Single-residue edits to a minibinder against a RelE/ParE family toxin

The target was a type II toxin-antitoxin system RelE/ParE family toxin from Alphaproteobacteria.

Target sequence: MRIIYLPSTKADLRWFRQYYTRHFPEGQKRAREHYYAAVIMLSENPYSGKAIEMGEARELAIPRTPFSLVYAIRNGQIEIIRLWDGRADRSFLDIR

Starting binder sequence: MSLLRKILLEIQKELPDPDPNKTSEENVEEVKKIIKELKDSKFKNVTEEDFEEFVQVLSPFYQ

Co-folded model of the target and the binder:
Amino acid sequence: MRIIYLPSTKADLRWFRQYYTRHFPEGQKRAREHYYAAVIMLSENPYSGKAIEMGEARELAIPRTPFSLVYAIRNGQIEIIRLWDGRADRSFLDIR
Amino acid sequence: MSLLRKILLEIQKELPDPDPNKTSEENVEEVKKIIKELKDSKFKNVTEEDFEEFVQVLSPFYQ
Repeated sequence: MRIIYLPSTKADLRWFRQYYTRHFPEGQKRAREHYYAAVIMLSENPYSGKAIEMGEARELAIPRTPFSLVYAIRNGQIEIIRLWDGRADRSFLDIR
Repeated sequence: MSLLRKILLEIQKELPDPDPNKTSEENVEEVKKIIKELKDSKFKNVTEEDFEEFVQVLSPFYQ
């Protein structure tokens, strides 16, 4: 299934890169690899994420990271809404 | 696991870390070039549509 990234993810991806570059530079390549493995697995298994209470959104954890992919399935496509840092206050999760 | 997913998993291992001295546009173009080179050298059964999907999946990390 085709994946598109909504504009809301741009700042999230920047934070992901900065987090690993600044705090865990020795793990940066592995974190990127886990991120890609999760995105690629999602493209083959669109419903593998757990349903969350906000609309038709789903959440798929990225293994060995505190991050998750927040997405919806719309018009036969996967729309990635957020790359969510699971350590942040959940009340600030904005699903558009 | 599909063949397309296996190819993507191999390609992503070859991608560089983003270069902080380059713009987002420059990093994305470098990634596209690497994907194209890998497709042409190792994965000759990959279509132009598949290449576009590889870029769509892999390039947003660098924006």

Nothing here was measured: all structures and outcomes are computational predictions.

The first mutant carried Arg5His in helix 1 of the binder, where arginine had rested against target Ile40, Met41 and Glu44. It ranked higher than the starting design and became the current lead. His5 gave up Met41, kept the other contacts and formed a hydrogen bond to Glu44, while binder Ser2 lost one to that residue. The compact imidazole may have presented a donor to the carboxylate more readily than the long arginine did.

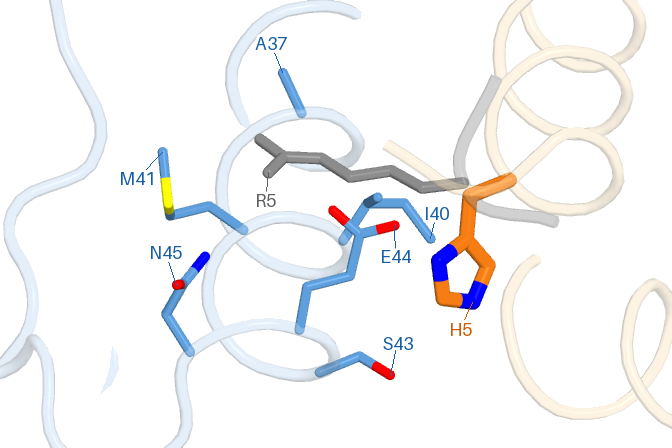
Arg5His, with the old side chain in gray, the new one in orange and target residues, including Ile40, Met41 and Glu44, in blue. Only one of the repeated predictions is pictured each time, with dashes for its possible hydrogen bonds; the description keeps to bonds found in a majority of the models.

Asp17Lys reversed the charge of a binder loop residue that touched target Gln28 and formed a salt bridge with target Arg32. Computed binding fell sharply, and the binder could not be placed reliably. Exchanging an attractive ion pair for like charges was the probable cause.

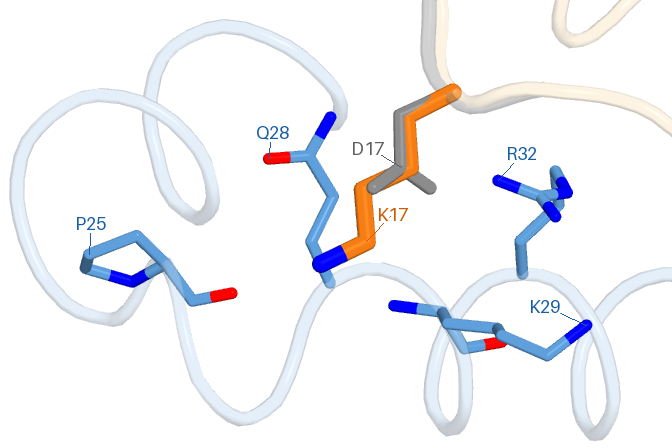
Asp17Lys, laid onto the earlier design's pose, with target Gln28, Lys29 and Arg32.

In binder helix 3, Pro60Val replaced a proline that lay against target Tyr5. The mutant ranked lower. Valine kept Tyr5 and also reached target Leu13, Phe16 and Tyr35, but binder Met1, Leu9 and Gln12 lost packing. Those losses may have outweighed both the local gain and the new hydrogen bonds that appeared elsewhere.

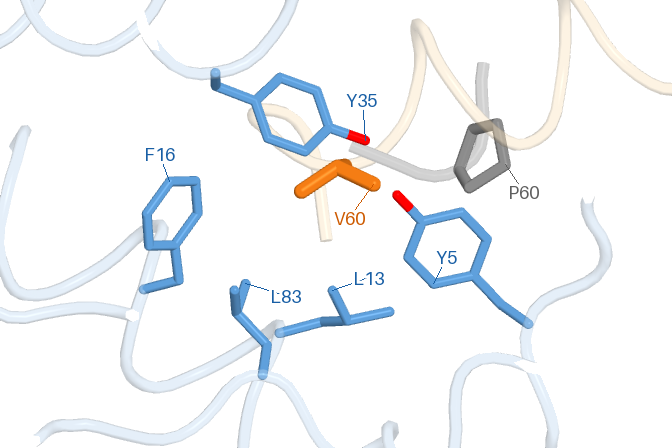
Pro60Val with target Tyr5, Leu13, Phe16 and Tyr35.

Leu58Ile altered a helix 3 residue that both packed against target Tyr36 and hydrogen-bonded to it through the backbone. The calculation strongly disfavored this edit. Isoleucine retained both interactions, and only the backbone hydrogen bond from binder Lys13 to target Lys29 disappeared. The contacts did not explain so large an effect, although β-branched residues generally suit helices less well than leucine.

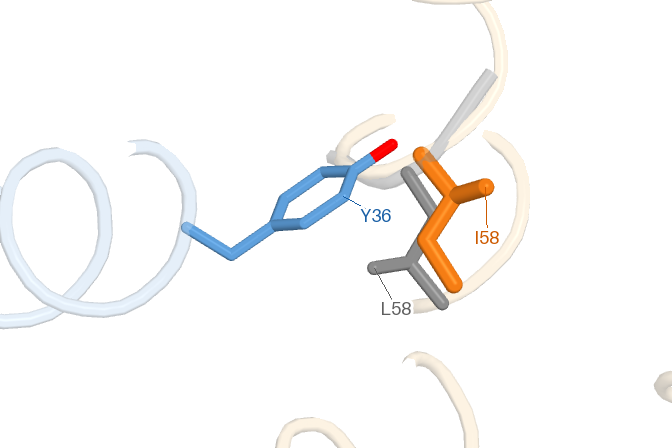
Leu58Ile beside target Tyr36.

Gln12Glu placed a charge in binder helix 1, where glutamine had contacted target Glu33 and Tyr36. This mutant ranked far lower and gave no dependable pose. Because the side chains are nearly identical in shape, repulsion from Glu33 was a plausible reason.

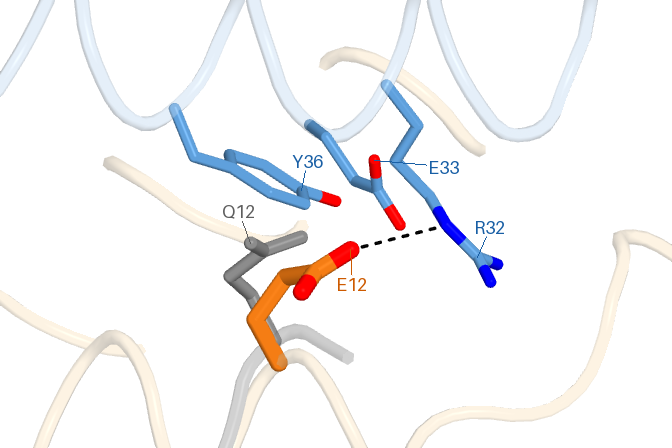
Gln12Glu with target Arg32, Glu33 and Tyr36.

Leu8Ile changed a helix 1 residue that leaned on target Ile40. Computed binding went up, and the edit joined His5 in the current lead. Ile8 only grazed Ile40 and nothing was gained elsewhere, so the contacts left the improvement unexplained.

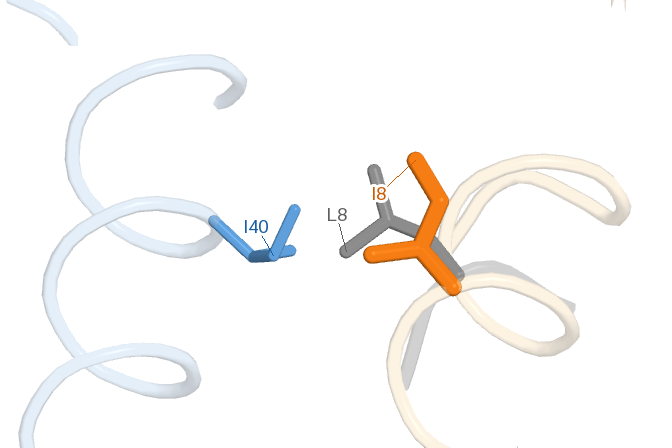
Leu8Ile beside target Ile40.

Leu58Tyr introduced an aromatic ring where the binder's leucine had packed against and hydrogen-bonded to target Tyr36. The mutant was strongly disfavored, and its position on the target was uncertain. The larger, more polar side chain may not have fitted beside Tyr36.

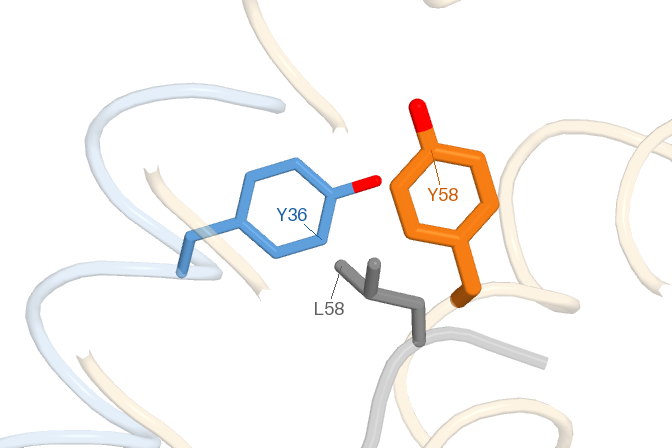
Leu58Tyr beside target Tyr36.

Phe61Leu removed a helix 3 ring that touched target Phe16, Arg17, Arg32 and Tyr35. The ranking was essentially unchanged, and the current lead kept Phe61. Leucine preserved a backbone hydrogen bond to Arg17 and most of the packing, trading that on Arg17 for target Tyr36. Hydrophobic bulk therefore seemed sufficient here without aromaticity.

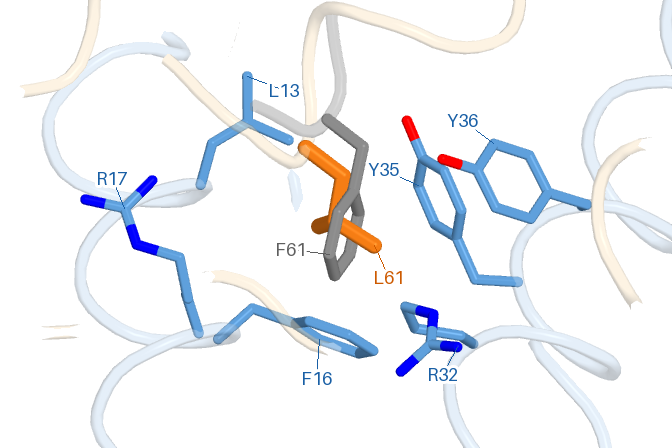
Phe61Leu with target Phe16, Arg17, Arg32, Tyr35 and Tyr36.

Leu15His altered a binder loop residue whose backbone hydrogen-bonded to target Arg32. Computed binding went down. His15 made no persistent contact, and binder Met1 and Ser2 lost their hold around target Ile40 and Glu44, although binder Glu49 gained a salt bridge with target Arg2. Leucine may have helped to position the loop backbone, a role that a polar ring could not fill.

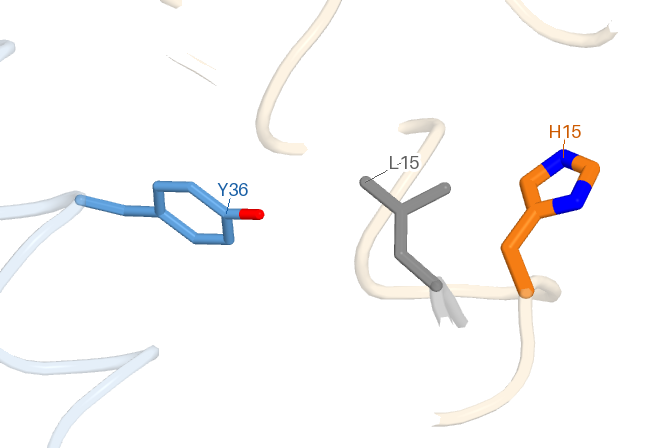
Leu15His with target Tyr36.

Leu58Phe put a nonpolar ring in place of the binder leucine that met target Tyr36. It ranked far below the current lead. Phe58 still touched Tyr36 but lost the backbone hydrogen bond, and the binder shifted, releasing its N-terminus from target Ile40 and Glu44. Taken with the tyrosine and isoleucine mutants, this pointed to side-chain shape more than polarity.

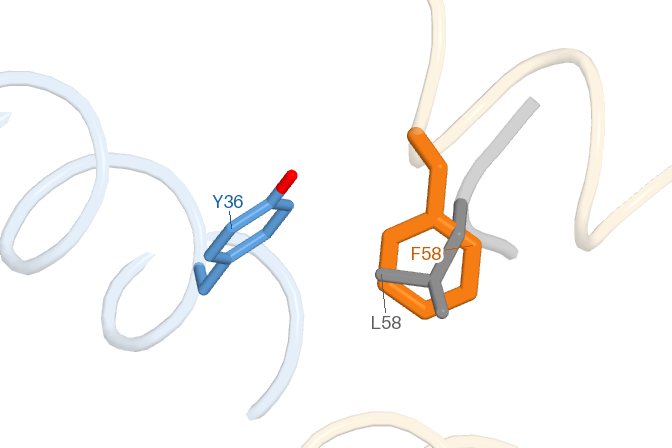
Leu58Phe beside target Tyr36.

Pro60Ser substituted a small polar residue for the binder proline next to target Tyr5. Computed binding stayed about level, and the edit was not carried forward. Serine hydrogen-bonded to target Tyr5 and Tyr35 and touched Leu13, while binder Met1, Ser2 and Leu9 lost contacts. As with valine, local gains appeared to come at a cost near helix 1, though here the changes roughly balanced.

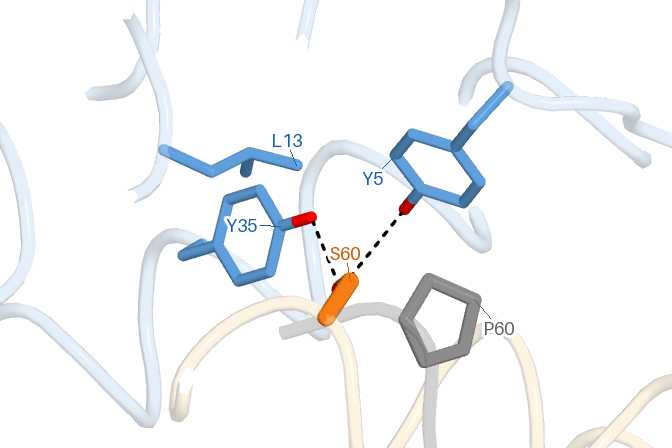
Pro60Ser with target Tyr5, Leu13 and Tyr35.

Asp17Gly removed the binder side chain that contacted target Gln28 and paired with Arg32. The calculation disfavored it. Glycine made only glancing contact with either residue, which suggested that the salt bridge itself mattered and that avoiding a positive charge was not enough. Added loop flexibility may also have contributed.

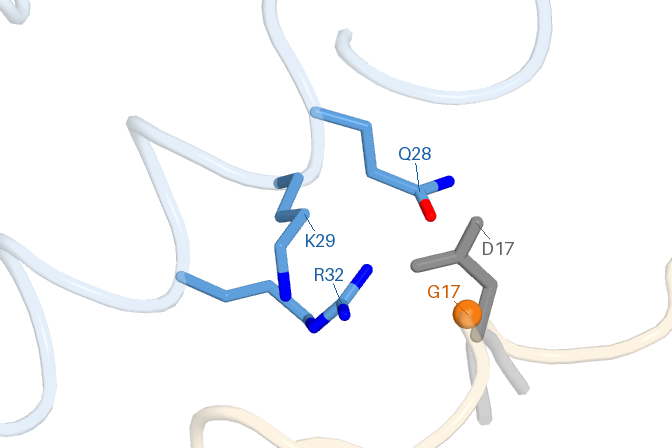
Asp17Gly with target Gln28, Lys29 and Arg32.

Leu15Arg brought a long cation to the loop position whose backbone bonded to target Arg32. Computed binding dropped steeply. The binder moved, Arg15 found no lasting partner, and the N-terminal contacts with target Ile40 and Glu44 were lost, while binder Asp50 paired with target Arg2. Like histidine, arginine probably unsettled the loop, and its charge near Arg32 may have added to the penalty.

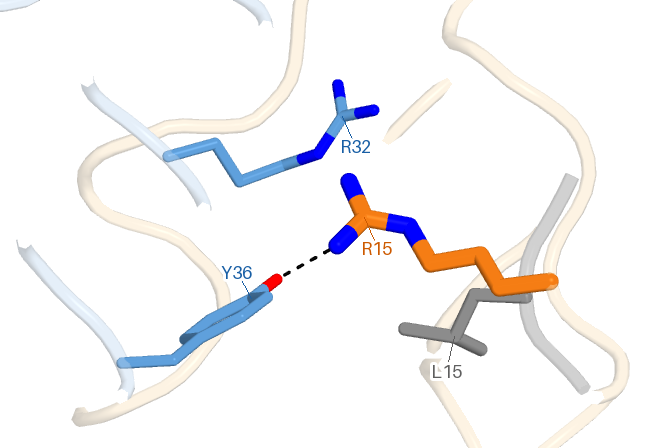
Leu15Arg, with the old binder laid onto the new pose, near target Arg32 and Tyr36.

Gln56Val replaced a helix 3 glutamine that lay along target Arg2 and hydrogen-bonded to the backbone of target Ile3. The mutant ranked lower. Valine merely brushed target Ile3 and Tyr5, although binder Phe61 gained contact with target Tyr36. A short nonpolar side chain cannot hydrogen-bond to the target strand, which likely accounted for the decline.

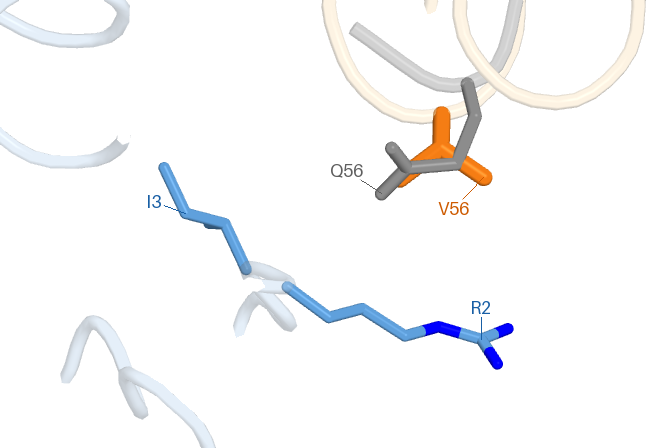
Gln56Val with target Arg2 and Ile3.

Leu58Val shortened the binder side chain that rested on target Tyr36. It was heavily disfavored, and no reliable pose emerged. Smaller, isomeric and aromatic replacements had thus all ranked far lower, implying a need for the particular length and branching of leucine.

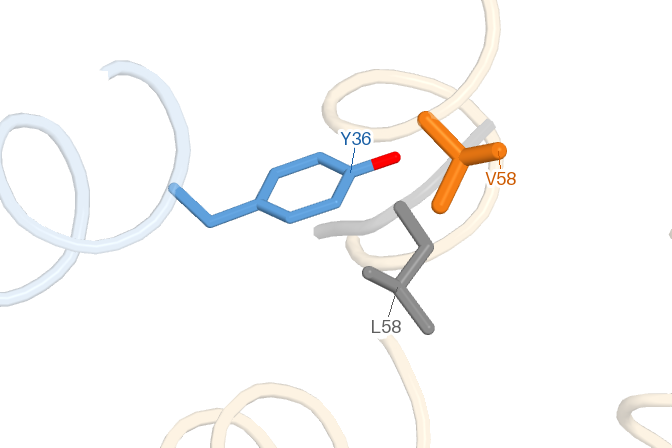
Leu58Val beside target Tyr36.

Asp17Glu lengthened the binder loop acid that touched target Gln28 and formed the salt bridge with Arg32. The calculation favored this mutant, which became the current lead with His5 and Ile8 retained. Glu17 kept both interactions and also packed against Arg32. Binder Gln12 gained a backbone hydrogen bond to the same arginine, and binder Phe61 reached target Tyr36. The extra methylene probably let the side chain lie along Arg32 while preserving the ion pair.

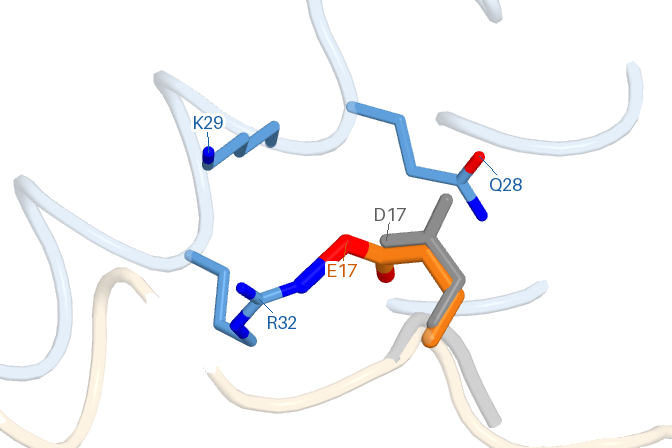
Asp17Glu with target Gln28, Lys29 and Arg32.

His5Lys put a flexible cation where the binder's histidine touched target Ile40 and hydrogen-bonded to target Glu44. Computed binding went down markedly. Lys5 kept only Ile40, the binder changed position, and its Met1 and Ser2 also parted from Glu44. Since both arginine and lysine ranked below histidine, hydrogen-bond geometry seemed to matter more here than opposite charge.

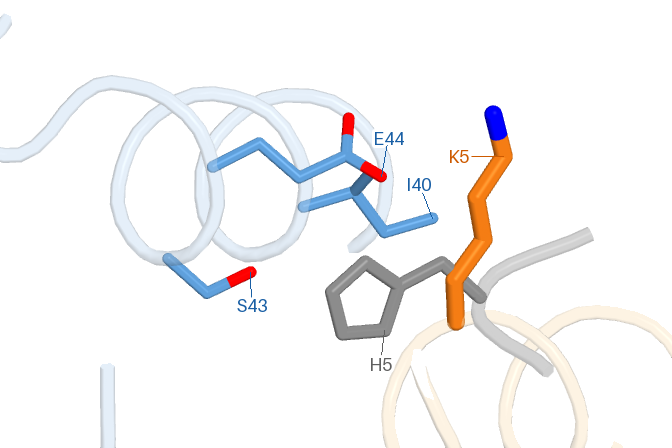
His5Lys with target Ile40, Ser43 and Glu44.

The best design overall combined Arg5His, Leu8Ile and Asp17Glu. It ranked far higher than the starting binder, and its interface was predicted with confidence.

Final binder sequence: MSLLHKIILEIQKELPEPDPNKTSEENVEEVKKIIKELKDSKFKNVTEEDFEEFVQVLSPFYQ

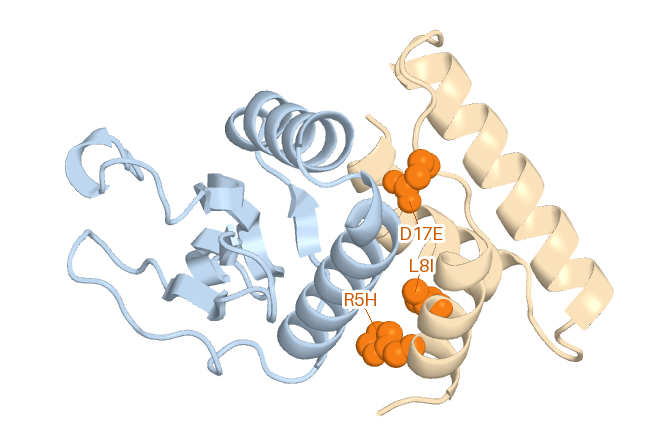
The whole final complex, with the target in pale blue, the binder in pale orange and the side chains that differ from the start as orange spheres.

Overall, the predictions favored a binder that followed the target's helical surface from Gln28 to Glu44 and also reached the strand containing Ile3 and Tyr5. Against target Ile40 and Glu44, they preferred a hydrogen-bonding histidine at binder position 5 and isoleucine at position 8. Target Arg32 called for an acid at binder position 17, preferably glutamate, together with leucine at position 15, whose backbone engaged the same arginine. Target Tyr36 was best served by leucine at binder position 58 and neutral glutamine at position 12, and the strand by the amide of binder Gln56. Binder position 61 accepted either phenylalanine or leucine, and position 60 either proline or serine.

The binder features to avoid, according to the calculation, were lysine at 5, a negative charge at 12, histidine or arginine at 15, loss or reversal of the charge at 17, valine at 56 or 60, and β-branched or aromatic residues at 58. Neither chemical similarity nor additional local contacts ensured higher predicted binding.